Student: The target is a ribosomal protein L7Ae/L30e/S12e/Gadd45 domain-containing protein from a Tissierellia bacterium.

Target sequence: MNSGEVWKTKVLSLLGFAAKSGNLVTGSFAVDRALKEGSIDLLLFSEETSKKTIASFLHQRDLPSAVLTDSATMSKLTGVSNRHVFAVKRGKLAEAMIKEISRR

Starting nanobody: EVQLVESGGGLVQPGGSLRLSCAASDYLSDGNIFGWYRQAPGKGREFVAAIALYDLTEYADSVKGRFTISRDNSKNTVYLQMNSLRAEDTAVYYCAAFVVLDGGKEYWGQGTQVTVSS

Structure prediction before any mutation:
């Protein structure tokens, strides 16, 4: 059993659902704007996201976050390409994802 | 490999109710997304409802407030409760499962006919 994979599997499934339900903000500019509006509860990054970029977002807001998987897989799940920074809007979906991430 | 079997369709009068069931042949993980789609004569297949982990749900605007998706994990079954049915709800209803870790594979049932007519 690999318990570390279980939390990520569930978060990846919910990422796809977030995209389809209008609960996902994608891309650095859009995420930065959404953070200023205060409607974001969770930050997500691709494995290719630089440590500098991750730190820049987390310095702005002390929010739950995770690095999930490669950009190609995240593109497939979300339906958007060339995105490395994602945010989940406040709500039950973000709460569920945060709970799974806490099991990391 | 997953097989999905829909049941519960039929002929019903406007304003009536039906409950569709979708039984899966194998256990699907909690992380899978289950959905209902429908296809009316001469139209493309359209999204109706979906349920994900923690019973998070999404509905097409045309069915919100009238349809409810749910599941019973002990029976490996997904349901669509359809209330206040209208003529425009007439369609073949398909159950689908979207398996994230299996490359995002989609599994579809054979469909069940719902006819709303006076």
């Amino acid at each position: 059993m690999n318990s570390g994979e279980v939390w990520k599997t569930k978060v990846l499934s919910l990422l796809g659902f977030a995209a389809k339900s209008g609960n996902l903000v994608t891309g650095s500019f859009a995420v930065d704007r959404a953070l200023k509006e205060g409607s974001i509860d969770l930050l997500l990054f691709s494995e290719e996201t630089s440590k500098k970029t991750i730190a820049s977002f987390l310095h702005q807001r002390d929010l739950p976050s995770a690095v999930l998987t490669d950009s190609a897989t995240m593109s497939k799940l979300t339906g958007v390409s060339n995105r490395h920074v994602f945010a989940v809007k406040r709500g039950k979906l973000a709460e569920a994802m945060i709970k799974e991430i806490s099991r990391r | 490999e997953v097989q999905l079997v829909e049941s519960g369709g039929g002929l019903v009068q406007p304003g009536g109710s039906l409950r569709l069931s979708c039984a899966a042949s194998d256990y699907l993980s909690d992380g899978n997304i289950f959905g209902w789609y429908r296809q009316a004569p001469g139209k493309g297949r359209e999204f109706v409802a979906a349920i994900a982990l923690y019973d998070l749900t999404e509905y097409a605007d045309s069915v919100k407030g009238r349809f409810t998706i749910s599941r019973d994990n002990s029976k490996n079954t997904v349901y669509l409760q359809m209330n206040s049915l209208r003529a425009e709800d007439t369609a073949v209803y398909y159950c689908a499962a979207f398996v994230v870790l299996d490359g995002g594979k989609e599994y579809w049932g054979q469909g069940t006919q719902v006819t709303v007519s006076s």

Tutor: All the structures and binding effects we discuss are computed predictions rather than measurements.

Student: What does the nanobody change E58N do? In CDR2, E58 lies against target F17 and S21.

Tutor: Predicted binding is reduced, so the starting design remains the incumbent. The candidate has no reliable pose, which leaves the cause unclear.

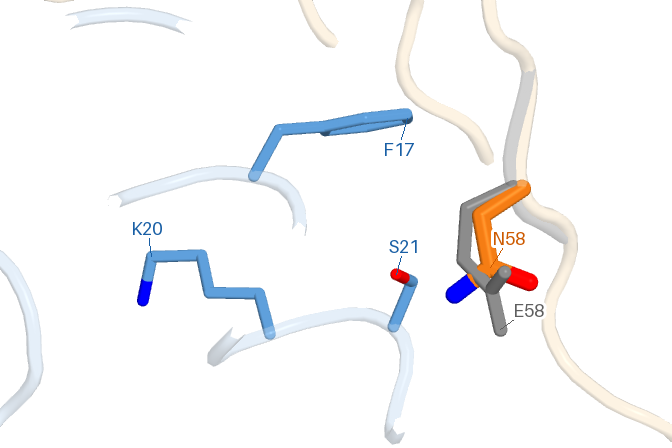
E58N is overlaid on the earlier pose near target F17, K20 and S21, with the old side chain gray, the new one orange and target residues blue. Dashes in these pictures mark polar contacts in a single prediction; the description keeps to bonds found in a majority of the models.

Student: And L101R in CDR3, where leucine touches target T9?

Tutor: Predicted binding is essentially unchanged, and leucine stays. Arginine finds no lasting contact, suggesting that the packing on T9 contributes little.

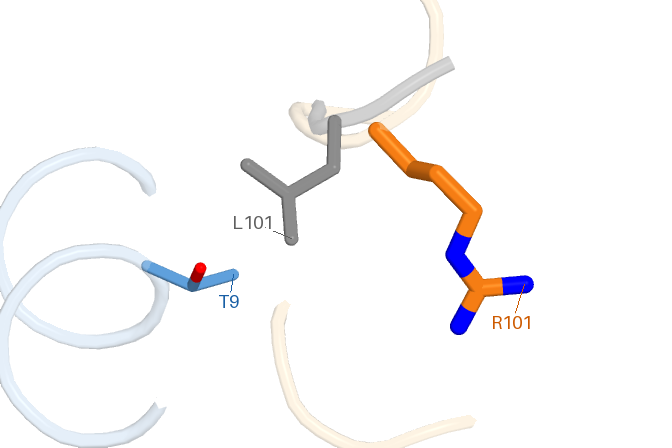
L101R is shown beside target T9.

Student: In CDR1, I33 rests on target F17. What about I33Y?

Tutor: Predicted affinity rises sharply, making this the incumbent. Tyrosine packs against target G16, F17 and K20 and hydrogen-bonds to the G16 backbone. Here its longer reach probably outweighs the loss of a backbone hydrogen bond from binder G31 to target S13.

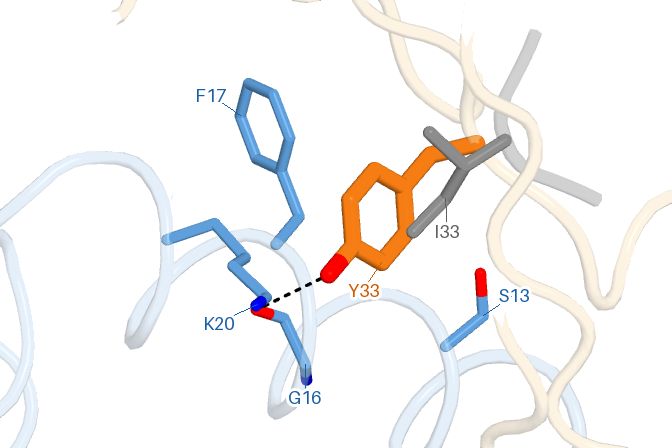
I33Y is shown with target S13, G16, F17 and K20.

Student: A52 in CDR2 also meets target F17. How does A52V fare?

Tutor: It is a far poorer predicted binder and cannot be placed with confidence. Alanine may fit so closely against the ring that branched valine has no room.

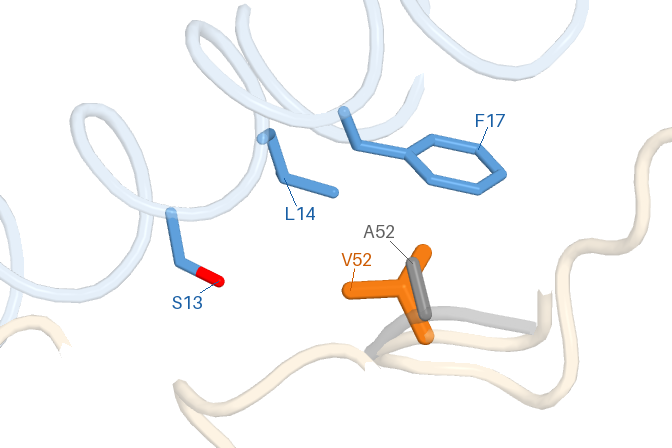
A52V appears near target S13, L14 and F17.

Student: What of T57F, at a CDR2 position that only grazes target F17?

Tutor: It scores below the incumbent. Phenylalanine still just skims F17, so the contacts don't explain the decline.

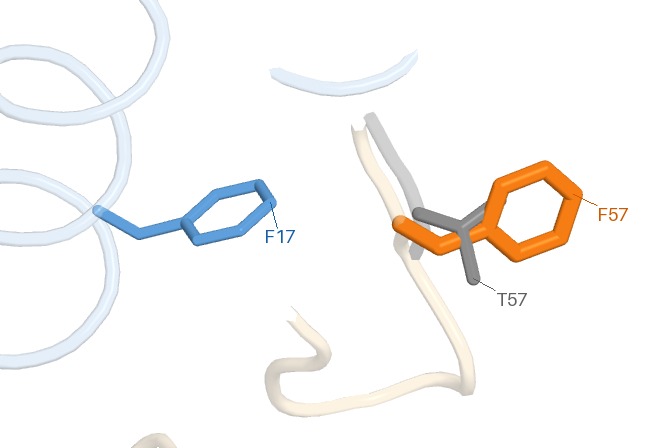
T57F is drawn with target F17.

Student: Its neighbor L56 contacts target K92 and L93. What happens with L56F?

Tutor: The modelled interaction gets stronger, and F56 is kept. The ring retains those partners and adds target F17 and A96, plausibly covering this largely nonpolar patch more fully. Elsewhere, binder Y54 reaches target L14, and the binder's D30 backbone and Y37 hydrogen-bond to target S13 and K20, respectively. Binder E58 loses a hydrogen bond to target N23, and binder E106 a salt bridge to K20.

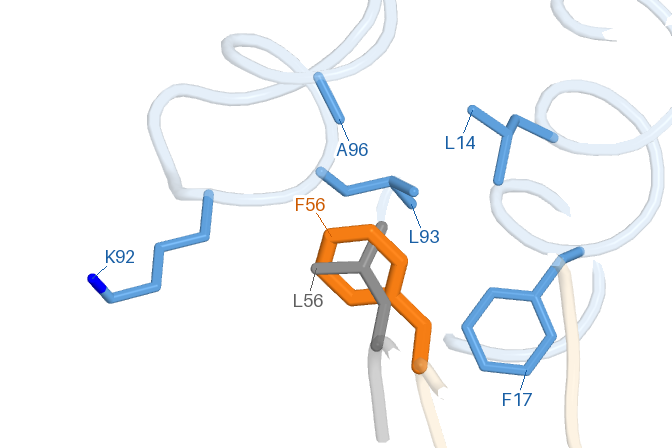
L56F appears among target L14, F17, K92, L93 and A96.

Student: Suppose we combine G31D/N32D/E58N. In CDR1, G31 brushes target T9 and S13 and N32 brushes S13, while E58 in CDR2 lies on target F17 and S21.

Tutor: Predicted affinity falls, so none is kept. D31 contacts T9, makes a backbone hydrogen bond to S13 and forms a salt bridge with target K10. D32 has no stable partner, and N58 packs as before. Binder D30 loses its own links to K10 and S13, so D31 may merely replace it, but no single change can be blamed.

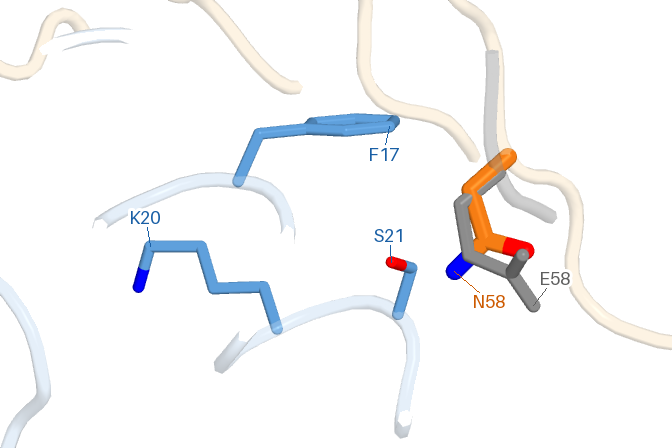
E58N, one of the three changes, is shown with target F17, K20 and S21.

Student: Back at the binder's alanine against target F17, what does A52M give?

Tutor: A much weaker modelled interaction, without a trustworthy pose. Flexible methionine fares as badly as valine, which suggests that size is the constraint.

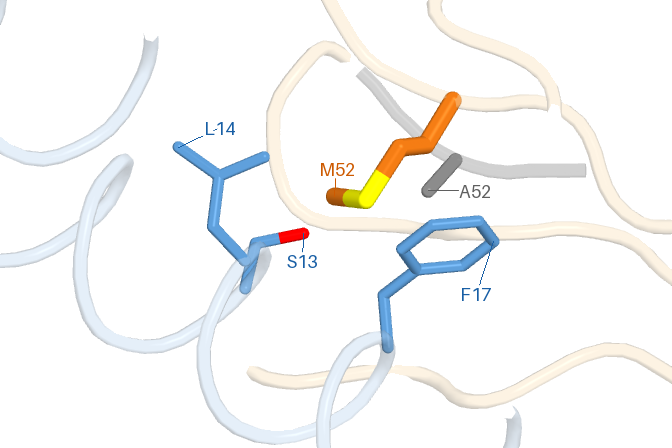
A52M is drawn near target S13, L14 and F17.

Student: L53 in CDR2 sits against target K10 and L14. How about L53E?

Tutor: Predicted binding is greatly reduced. Glutamate keeps L14 but loses K10, forming no salt bridge, and binder D30 loses its backbone bond to target S13. Leucine probably suits the hydrocarbon stem of K10, whereas a charge beside L14 is costly to bury.

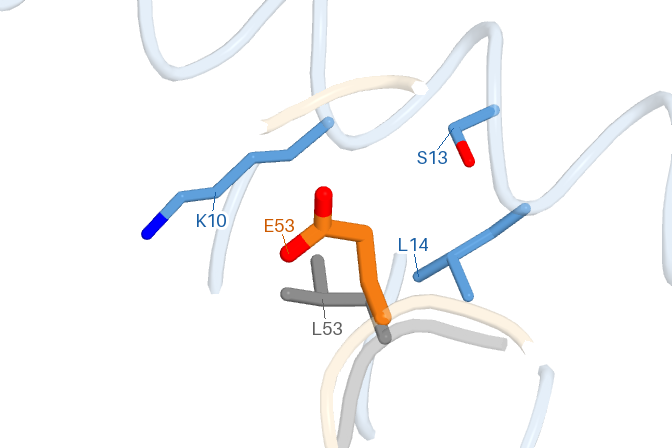
L53E appears with target K10, S13 and L14.

Student: F98 in CDR3 has no consistent contact with the target. What does F98T do?

Tutor: This candidate scores above the incumbent and replaces it. Threonine only brushes target L77, but binder Y33 gains a hydrogen bond to the L77 backbone. The benefit may be indirect, with removal of a bulky ring letting the loops settle differently.

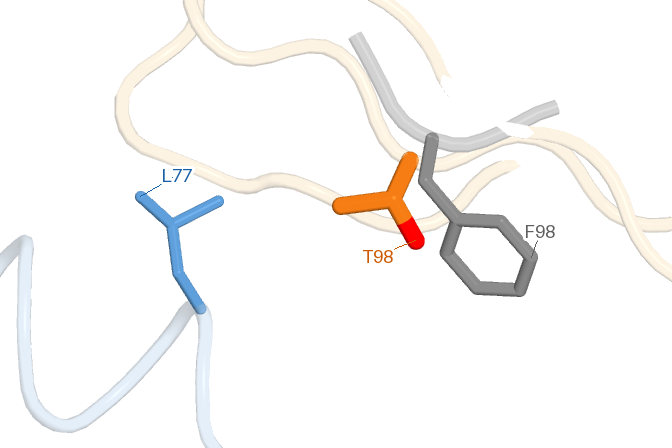
F98T is shown beside target L77.

Student: And G31L alone, replacing the binder glycine that skims target T9 and S13?

Tutor: Predicted affinity falls, and glycine stays. Leucine packs against target T9 and K10, and its backbone bonds to S13, while binder D30 loses that same bond. The exchange may cost more than the packing returns.

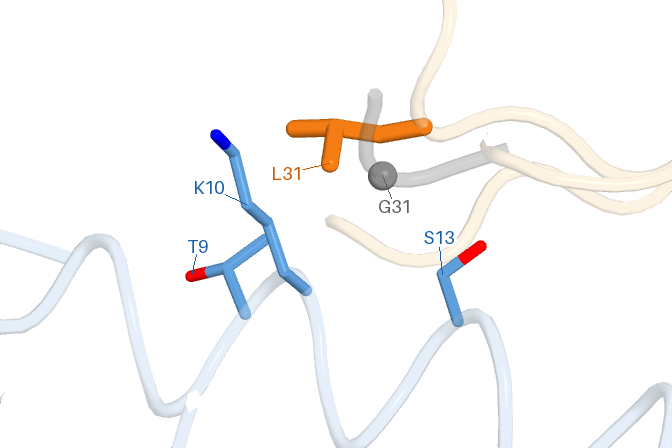
G31L is drawn with target T9, K10 and S13.

Student: What about G31L/N32S/Y33I? Binder G31 skims target T9 and S13, and binder N32 skims S13. Binder Y33 contacts target G16 and K20 and bonds to the L77 backbone.

Tutor: Predicted binding is improved, and all three enter the incumbent. L31 covers target T9, K10 and S13, again taking over D30's backbone bond. S32 has no steady partner, and I33 lies against target G16, F17 and K20. Since G31L alone is unfavorable and tyrosine earlier beats isoleucine, these positions seem to depend on their surroundings. No one change can take the credit.

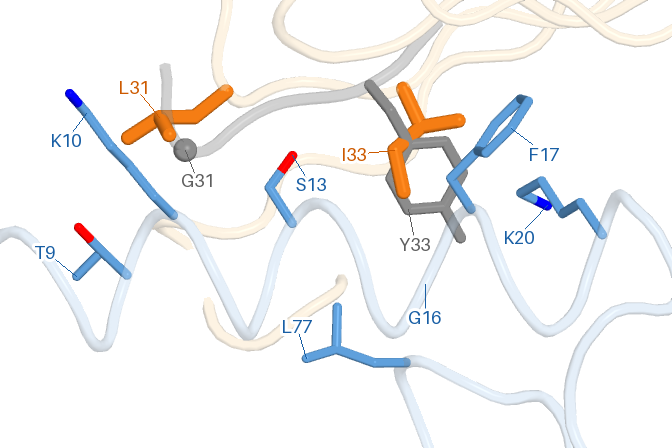
Y33I and G31L appear with target T9, K10, S13, G16, F17, K20 and L77.

Student: Binder F56 now spans target L14, F17, K92, L93 and A96. What follows from F56V?

Tutor: The modelled interaction gets far weaker, and no dependable pose emerges. Valine is probably too short to bridge that patch.

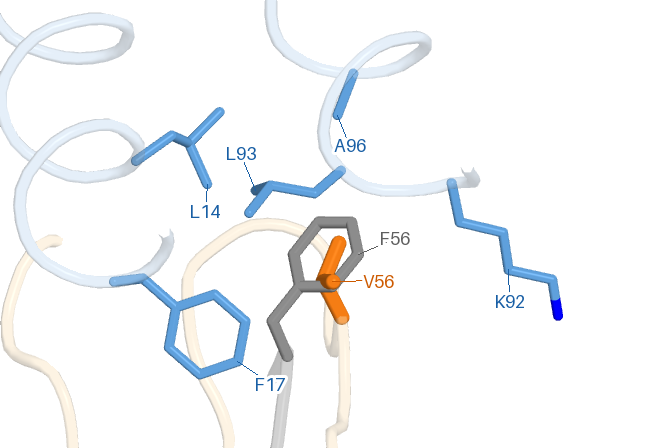
F56V is shown among target L14, F17, K92, L93 and A96.

Student: Consider L31M/T98R/G104D. Binder L31 covers target T9, K10 and S13. In CDR3, T98 lightly touches target K20 and L77, and G104 grazes target K76 and L77.

Tutor: That scores far below the incumbent. M31 keeps the backbone bond to S13 but packs only against T9 and K10. R98 contacts L77 and bonds to the K76 and L77 backbones, while D104 stays peripheral. Binder I33 and E106 lose their hold on target K20, and binder A50 leaves target F17. Arginine might crowd or repel K20, though its effect isn't isolated.

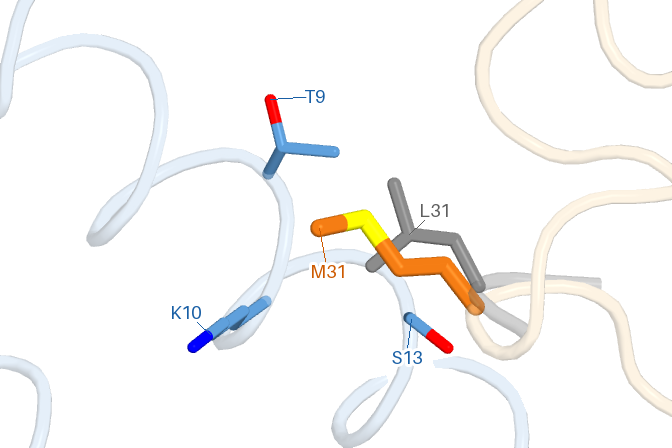
L31M, one of the three changes, is drawn with target T9, K10 and S13.

Student: How does E58N alone fare in this incumbent, where binder E58 still meets target F17 and S21?

Tutor: Predicted binding is about the same, so glutamate stays. Asparagine keeps both contacts and adds a hydrogen bond to the backbone of target K20, without evident benefit. Its earlier penalty apparently depends on the rest of the interface.

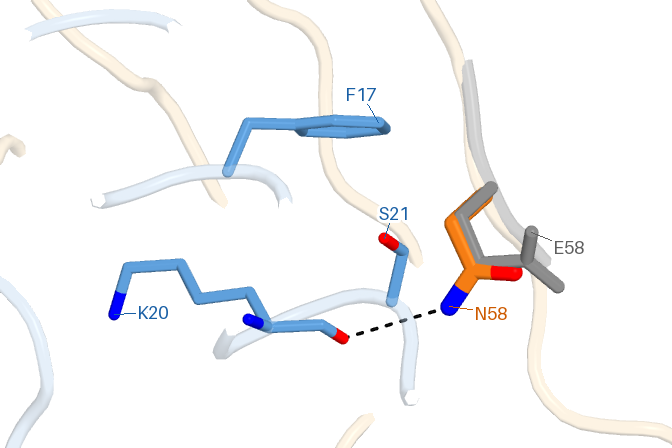
E58N appears beside target F17, K20 and S21.

Student: And A50P/F56L/G103L? In CDR2, A50 touches target F17, and F56 spans target L14, F17, K92, L93 and A96. In CDR3, G103 skims target T73 and K76.

Tutor: Predicted affinity falls steeply. P50 contacts target F17 and S21, but L56 only grazes its patch and L103 barely reaches K76. Binder F47 gains target S21, and binder T98 packs against and hydrogen-bonds to target K20. Meanwhile binder Y54 loses L14 and binder E58 loses F17. Removing the ring at 56 is a plausible cause, given the other candidates there, although proline could also distort the backbone.

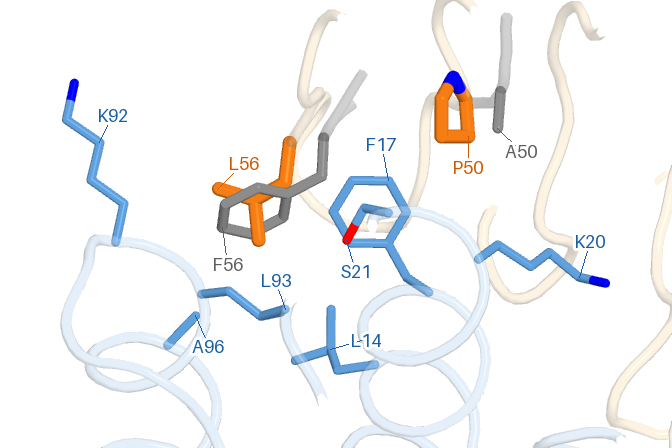
F56L and A50P are shown with target L14, F17, K20, S21, K92, L93 and A96.

Student: Which design comes out best overall?

Tutor: The one carrying G31L/N32S/L56F/F98T, with position 33 back at isoleucine. It is a far better predicted binder than the start, and its interface is modelled with confidence.

Final sequence: EVQLVESGGGLVQPGGSLRLSCAASDYLSDLSIFGWYRQAPGKGREFVAAIALYDFTEYADSVKGRFTISRDNSKNTVYLQMNSLRAEDTAVYYCAATVVLDGGKEYWGQGTQVTVSS

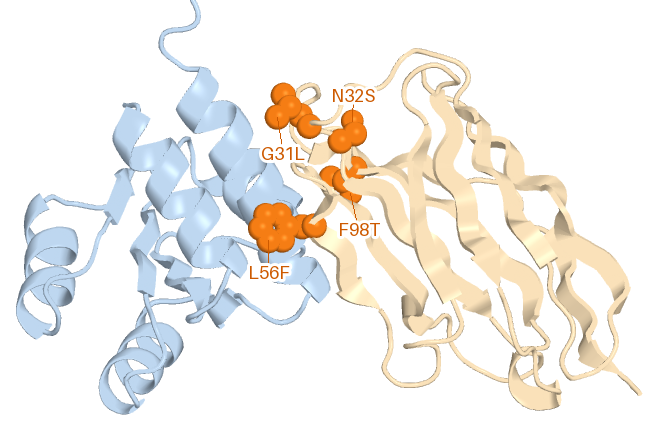
The final complex shows the target in pale blue and the binder in pale orange, with side chains that differ from the start as orange spheres.

Student: So what does this target want from a binder?

Tutor: The predictions favor close, mostly nonpolar packing around target F17, supplied by binder I33, A50, A52, F56 and E58. They most clearly prefer a small residue at binder position 52, leucine over a negative charge at 53, and an aromatic ring at 56. Threonine beats phenylalanine at 98, while leucine at 31 and the choice between isoleucine and tyrosine at 33 depend on context. Around this core, binder V100 packs against target L12 and S13, binder Y54 hydrogen-bonds to target E100, and binder E106 pairs with target K20, though no candidate changes those three.

The predictions argue against enlarging binder position 52, shrinking 56, or putting glutamate at 53 or phenylalanine at 57. They also favor weighing each new hydrogen bond or salt bridge against the contacts that disappear with it.